# Tuning a nanobody against 3-methylmercaptopropionyl-CoA ligase

The target is a bacterial 3-methylmercaptopropionyl-CoA ligase, possibly just one domain of it. The binder is a nanobody, numbered sequentially along its chain.

Target sequence: MGYFDEDGFLYLCDRAKDMIISGGVNIYPAEIEGELAKMPGVADCAVFGIPDEEYGEAVCAVVQPMPGIELSEAEVKAFLRGQVAGYKVPKRVDLAAELPREDSGKIFKRKLREPFWAGMERRI

Starting nanobody: QVQLQESGGGLVQAGGSLRLSCAVSGITSSIALMYWYRQAPGKQRELVAIIFSSGLPFYADSAKGRFTISRDNTKNTVYLQMDNLKPEDTAVYYCNASTEYDEYWGQGTQVTVSS

Predicted complex (target, then binder):
């Protein structure tokens, strides 16, 4: 995995920019995304940090169910609670029929994350 | 206090069937997911099946086509119908009930399949 930097992460590494810092604890989206990829009924997902009044950041997941499958926020949280430490379980889970993608097919995580940070001070 | 009580295990000949049950009592939150796991001697615990609150089931490859998970939300009970049993299915079978906030494990029921 290598690294990094704020707006420059496109050139060096995404890990520092993708990392979530919640209450001074580092949380790596890839760990949570890896477990969600194993969850039955999940086609794809994206995990990122969102503003949190108490801890600076909280974990958010956007989960795309497989076609014809309905999942709930409670079910996603329940599944993850069995797979990761409690503080890594997303505070917020949104279900989406589609995730935004670049032409390469890679999920465009910034598009999902940016609305939560609109109007906030540049964290980096 | 939350309790999970498995039942329906036992000794069965290969090719036979068993039906496991797991009743959850004392729980105040809605149960989001219910699971069956198993652990054979000397092996790690492995997933057998998951059932969602909607009744949607999912199975590990070892269980597909032979096992059927179901749940009764009014009784907070999950079932595992096991057909065409093989000696390789011999294990302690555990149920798990998971809410948004907590998870709970049963104490297990032994299933033994003789050839």
């Amino acid at each position: 995995m290598g690294y990094f930097d704020e707006d420059g992460f496109l050139y060096l590494c995404d890990r520092a920019k993708d990392m979530i810092i919640s209450g001074g604890v580092n949380i790596y989206p890839a760990e949570i995304e890896g477990e969600l990829a194993k969850m039955p009924g999940v086609a794809d997902c994206a995990v990122f940090g969102i503003p949190d009044e108490e801890y600076g950041e909280a974990v958010c997941a956007v989960v795309q169910p497989m076609p014809g499958i309905e999942l709930s926020e409670a079910e996603v949280k329940a599944f993850l609670r069995g797979q990761v430490a409690g503080y890594k379980v997303p505070k917020r889970v949104d279900l989406a029929a589609e995730l935004p993608r670049e032409d390469s097919g890679k999920i465009f995580k910034r598009k999902l994350r940016e609305p939560f940070w609109a109007g906030m001070e540049r964290r980096i | 206090q939350v309790q999970l009580q498995e039942s329906g295990g036992g000794l069965v000949q290969a090719g036979g069937s068993l039906r496991l049950s797991c009743a959850v009592s004392g729980i105040t939150s809605s149960i989001a997911l219910m699971y069956w796991y198993r652990q054979a001697p000397g092996k790690q615990r492995e997933l057998v099946a998951i059932i969602f609150s909607s009744g949607l089931p999912f199975y590990a490859d070892s269980a597909k086509g032979r096992f059927t998970i179901s749940r009764d939300n009014t009784k907070n009970t999950v079932y595992l119908q096991m057909d065409n049993l093989k000696p390789e299915d011999t294990a302690v079978y555990y149920c798990n009930a998971s809410t948004e906030y907590d998870e709970y494990w049963g104490q297990g029921t032994q299933v033994t399949v003789s050839s």

The target's site combines a helix, carrying Ala74, Glu75, Lys77, Ala78, Phe79 and Arg81, with loops at Met39 to Gly41 and Ile69 to Leu71. The nanobody's CDR1 and CDR3 face the helix, while CDR2 spans helix and loops.

All structures here, and the direction of every binding change, come from computation and have not been checked by measurement. Each variant is built on and compared with the template, the best design so far.

## Variant 1: phenylalanine 58 to tyrosine

Changing phenylalanine 58 to tyrosine is predicted to impair binding severely. In the template, this CDR2 ring rests against the target's Pro40 and Gly41. Tyrosine adds only a hydroxyl, yet the nanobody can no longer be placed reliably, so there are no new contacts to explain the loss.

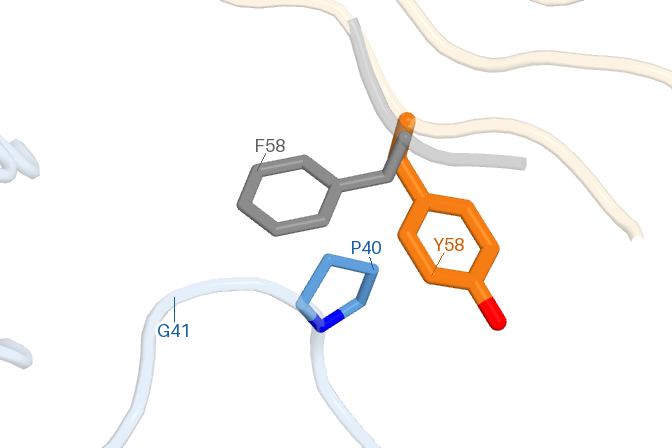
Phenylalanine 58 to tyrosine near the target's Pro40 and Gly41, with the old side chain gray, the new one orange and target residues blue. Only one of the repeated predictions is pictured each time, with dashes for its possible hydrogen bonds; the description keeps to bonds found in a majority of the models.

## Variant 2: tyrosine 35 to isoleucine, tyrosine 101 to phenylalanine

With tyrosine 35 changed to isoleucine and tyrosine 101 to phenylalanine, the design ranks lower. Tyr35 in CDR1 only grazes the target's Ala78 and Phe79, while Tyr101 in CDR3 hydrogen-bonds through its backbone to the target's Arg81. Phenylalanine could in principle keep that bond, but the modelled complex is too uncertain to implicate either change.

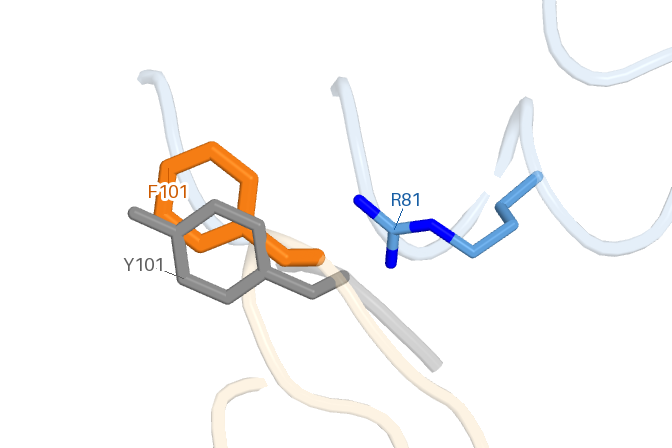
Tyrosine 101 to phenylalanine, beside the target's Arg81.

## Variant 3: tyrosine 35 to alanine, phenylalanine 58 to tyrosine

Pairing tyrosine 35 to alanine with phenylalanine 58 to tyrosine gives a predicted loss. Ala35 makes no lasting contact, and Tyr58 meets the target's Pro40 but not Gly41. The nanobody also shifts: its Ile50 and Phe52 move onto the target's Phe79, giving up Pro40 and Leu71 respectively. The new arrangement apparently fails to compensate for the old.

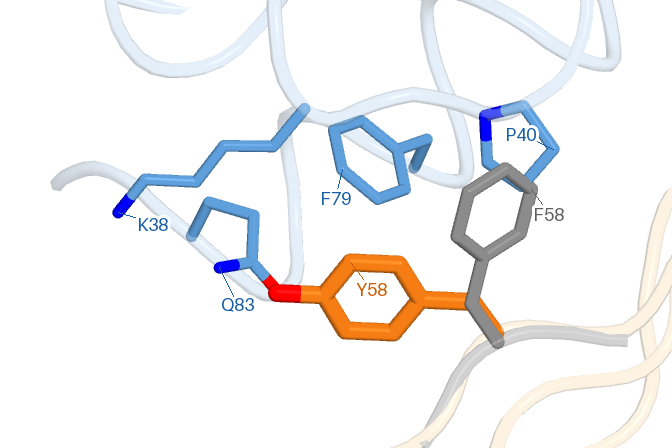
Phenylalanine 58 to tyrosine near the target's Lys38, Pro40, Phe79 and Gln83, with the old binder laid onto the new pose.

## Variant 4: phenylalanine 52 to serine, serine 98 to lysine

Together, phenylalanine 52 to serine and serine 98 to lysine are computed to be highly unfavorable. Phe52 in CDR2 nestles among the target's Met39, Leu71 and Glu75, whereas Ser98 in CDR3 merely brushes Ala78. No dependable binding geometry emerges. Losing the ring is a plausible cause, though the long, charged lysine may contribute.

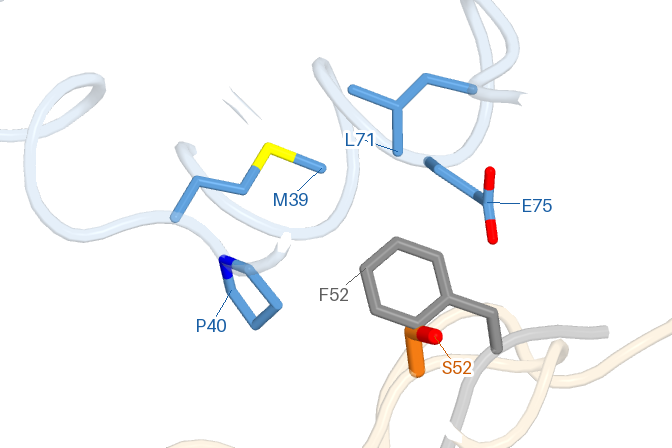
Phenylalanine 52 to serine, among the target's Met39, Pro40, Leu71 and Glu75.

## Variant 5: phenylalanine 52 to asparagine

On its own, phenylalanine 52 to asparagine ranks far lower. The nanobody's placement again becomes uncertain. The target's Met39 and Leu71 offer greasy side chains that a small polar amide covers poorly, which suggests that this position needs hydrophobic bulk.

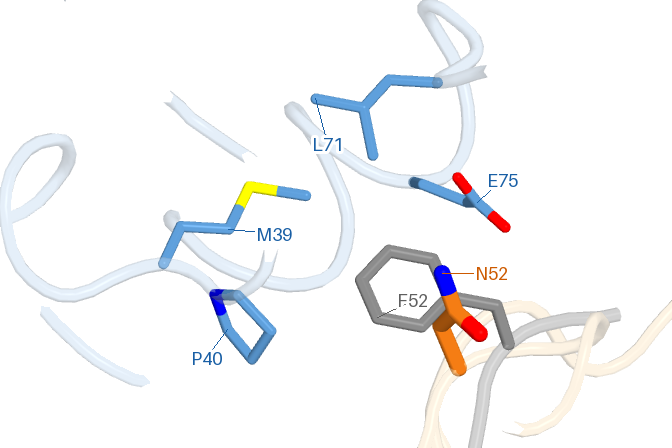
Phenylalanine 52 to asparagine, among the target's Met39, Pro40, Leu71 and Glu75.

## Variant 6: glutamate 103 to threonine

Glutamate 103 to threonine is predicted to improve binding. At the edge of CDR3, the glutamate skims the target's Gly82, and the threonine instead lightly touches Arg81. The nanobody's Ser98 now settles against the target's Ala78, so a shorter, uncharged side chain may let the loop sit closer to the helix. This variant becomes the template.

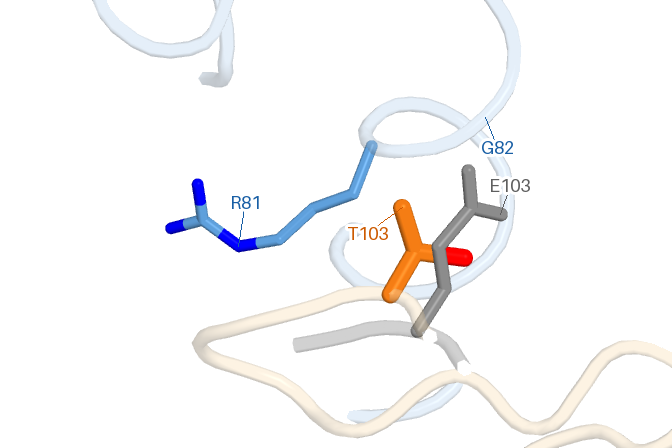
Glutamate 103 to threonine, near the target's Arg81 and Gly82.

## Variant 7: leucine 56 to tyrosine

Changing leucine 56 to tyrosine leaves predicted binding about the same. Both side chains lean from CDR2 onto the target's Ile69, and the larger ring finds no further partner. The template keeps its leucine.

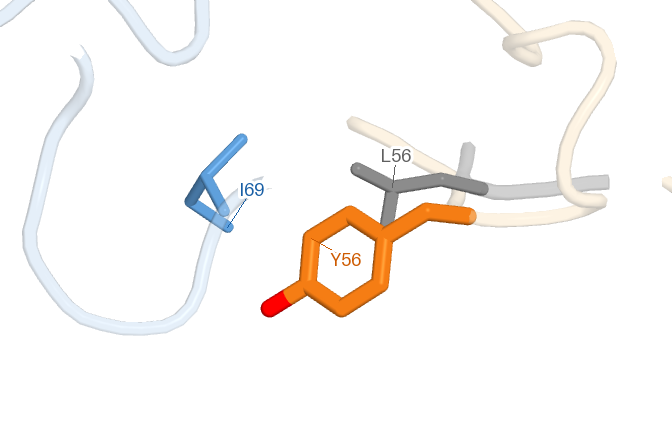
Leucine 56 to tyrosine, beside the target's Ile69.

## Variant 8: tyrosine 101 to proline

Tyrosine 101 to proline brings a large predicted loss. The backbone hydrogen bond to the target's Arg81 disappears, plausibly because proline lacks an amide hydrogen and restricts the loop's shape. Nearby, the nanobody's Ser98 leaves Ala78, and its Glu100 switches its salt bridge from the target's Lys77 to Arg81.

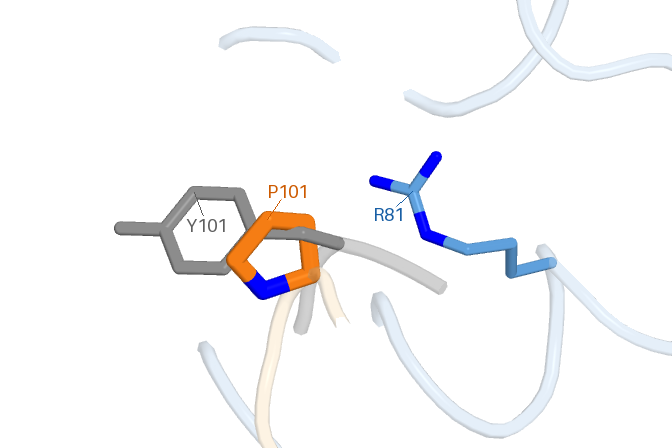
Tyrosine 101 to proline, beside the target's Arg81.

## Variant 9: phenylalanine 58 to methionine

Phenylalanine 58 to methionine is predicted to weaken binding. Either residue lies against the target's Pro40, so the contacts alone do not explain the difference. Flat aromatic rings often stack well on proline, and a flexible methionine may be a poorer substitute.

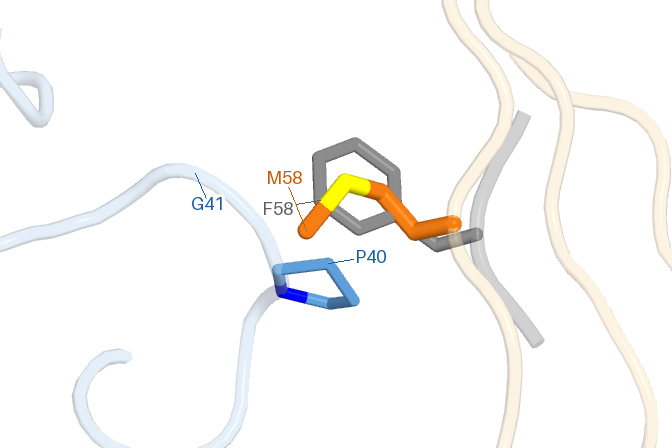
Phenylalanine 58 to methionine, near the target's Pro40 and Gly41.

## Variant 10: proline 57 to isoleucine, phenylalanine 58 to tyrosine

Combining proline 57 to isoleucine with phenylalanine 58 to tyrosine yields a predicted gain. Neither residue at 57 holds a contact, and Tyr58 preserves the packing against the target's Pro40. What is new is that the nanobody's Ser54 hydrogen-bonds to the target's Glu75 through both backbone and side chain.

Removing proline may free CDR2 to adjust, which could explain why Tyr58 fares differently here than in variants 1 and 3. Ile57 is not tested alone, however, so the credit belongs to the pair. Both changes enter the template.

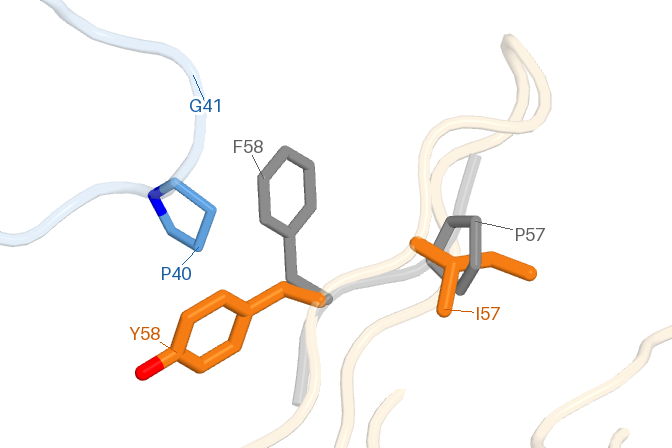
Proline 57 to isoleucine and phenylalanine 58 to tyrosine, near the target's Pro40 and Gly41.

## Variant 11: alanine 32 to phenylalanine, serine 53 to glycine

The design carrying alanine 32 to phenylalanine and serine 53 to glycine ranks much lower. In CDR1, Phe32 keeps alanine's contacts with the target's Ala74 and Glu75 and extends to Ala78. In CDR2, Gly53 loses serine's hydrogen bonds to Glu75, and Phe52 slips off the target's Leu71. Lost polar anchoring or crowding by the new ring could each be responsible.

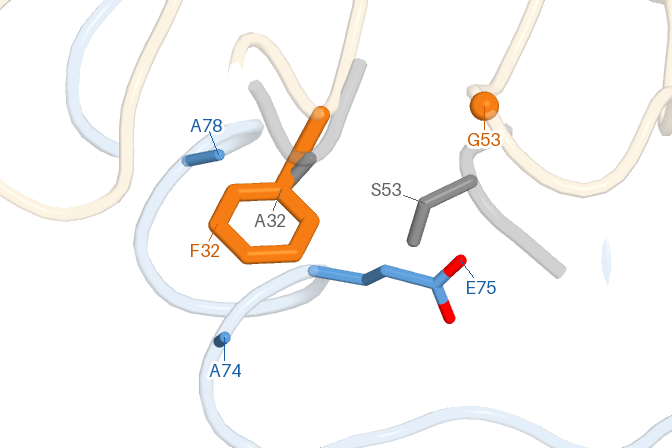
Alanine 32 to phenylalanine and serine 53 to glycine, beside the target's Ala74, Glu75 and Ala78.

## Variant 12: leucine 56 to glutamate

Leucine 56 to glutamate is computed to be strongly unfavorable. Glutamate hardly reaches the target's Ile69, where leucine sat snugly. The nanobody's Phe52 also loses Leu71, and its Ser54 releases Glu75. A negative charge probably suits neither the hydrophobic Ile69 nor the acidic Glu70 and Glu75 nearby.

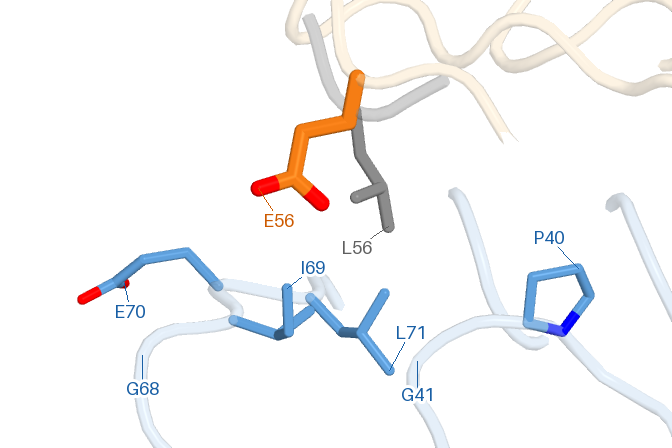
Leucine 56 to glutamate, near the target's Pro40, Ile69, Glu70 and Leu71.

## Variant 13: leucine 56 to tyrosine

On the current template, leucine 56 to tyrosine is predicted to strengthen binding. The ring retains the target's Ile69 and now also covers Pro40 and Gly41, bridging the two loops. The same change was neutral in variant 7, so the intervening changes at 57 and 58 probably position it better. Tyr56 is carried forward.

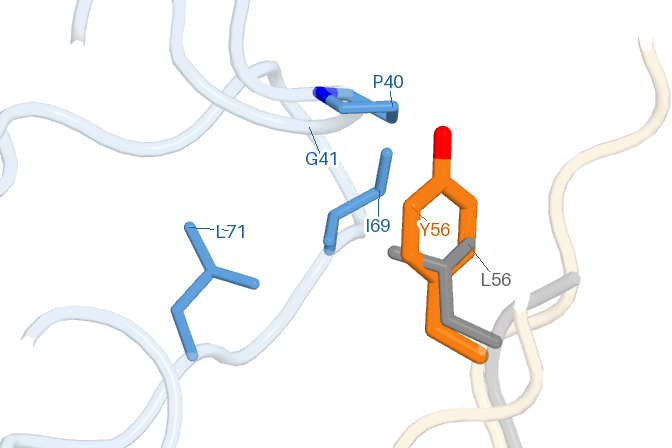
Leucine 56 to tyrosine, among the target's Pro40, Gly41, Ile69 and Leu71.

## Variant 14: leucine 33 to proline

Changing leucine 33 to proline is predicted to impair binding sharply. This CDR1 leucine lies across the target's Glu75, Ala78 and Phe79, and with proline the complex cannot be modelled with confidence. Proline likely both shortens the hydrophobic reach and distorts the backbone.

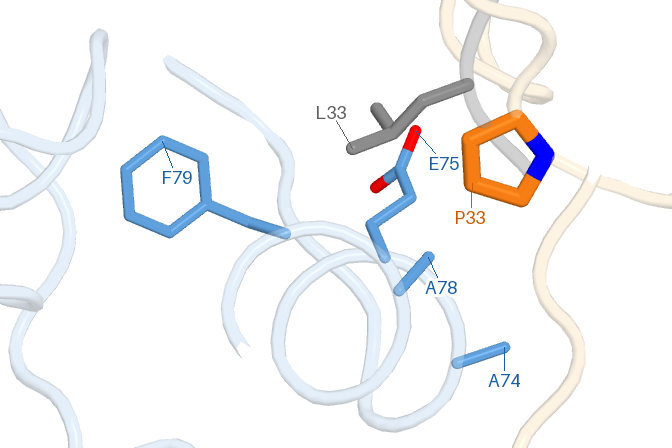
Leucine 33 to proline, facing the target's Ala74, Glu75, Ala78 and Phe79.

## Variant 15: tyrosine 56 to asparagine, threonine 99 to serine

Tyrosine 56 to asparagine, made together with threonine 99 to serine, ranks lower. Asn56 hydrogen-bonds to the backbone of the target's Glu70 but gives up the packing against Pro40, Gly41 and Ile69. In CDR3, serine grazes the target's Ala78 and Arg81 just as threonine did. The lost ring is the likelier cause, although neither change is isolated.

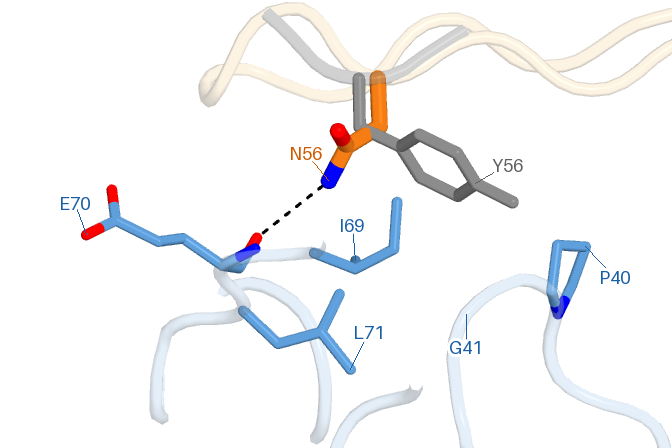
Tyrosine 56 to asparagine, near the target's Pro40, Gly41, Ile69 and Glu70.

## Variant 16: tyrosine 101 to proline

Made on this later template, tyrosine 101 to proline is predicted to weaken binding greatly. The backbone bond to the target's Arg81 again vanishes, the nanobody's Ser98 leaves Ala78, and its Thr103 stops resting on Arg81. The improved CDR2 apparently cannot make up for a loosened CDR3.

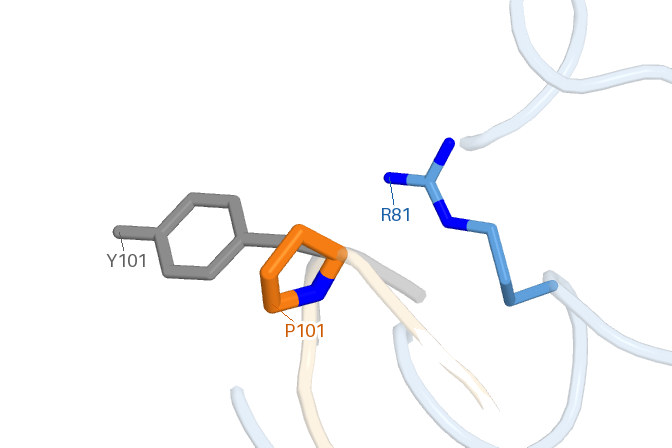
Tyrosine 101 to proline, next to the target's Arg81.

## The final design

The best design is variant 13, which carries leucine 56 to tyrosine, proline 57 to isoleucine, phenylalanine 58 to tyrosine and glutamate 103 to threonine. It ranks far higher than the starting nanobody, and its interface is predicted with confidence.

Final nanobody: QVQLQESGGGLVQAGGSLRLSCAVSGITSSIALMYWYRQAPGKQRELVAIIFSSGYIYYADSAKGRFTISRDNTKNTVYLQMDNLKPEDTAVYYCNASTEYDTYWGQGTQVTVSS

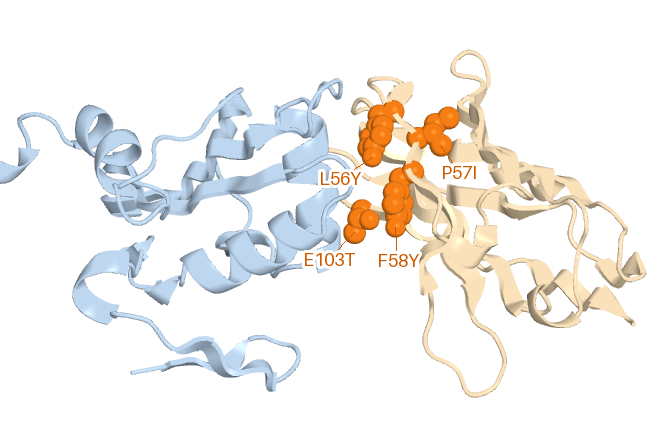
The whole final complex, with the target pale blue, the nanobody pale orange and side chains that differ from the start as orange spheres.

## What this target wants from a binder

The predictions favor hydrophobic cover across the middle of the site, with the nanobody's Leu33 on the target's Ala78 and Phe79, and its Phe52 against Met39 and Leu71. Over the target's Pro40 and Ile69 loops they favor aromatic rings at binder positions 56 and 58, where tyrosines pay off only in the company of Ile57.

Polar anchors complete the modelled interface. Serines at binder positions 53 and 54 hydrogen-bond to the target's Glu75, the binder's Glu100 pairs with Lys77, and the backbone at 100 and 101 holds Arg81, with a small, neutral Thr103 alongside.

The predictions argue against proline at binder positions 33 and 101, small polar residues at 52, glutamate at 56 and methionine at 58. They also favor judging each CDR2 change with its neighbors, since the same side chain can fare differently once the loop around it changes.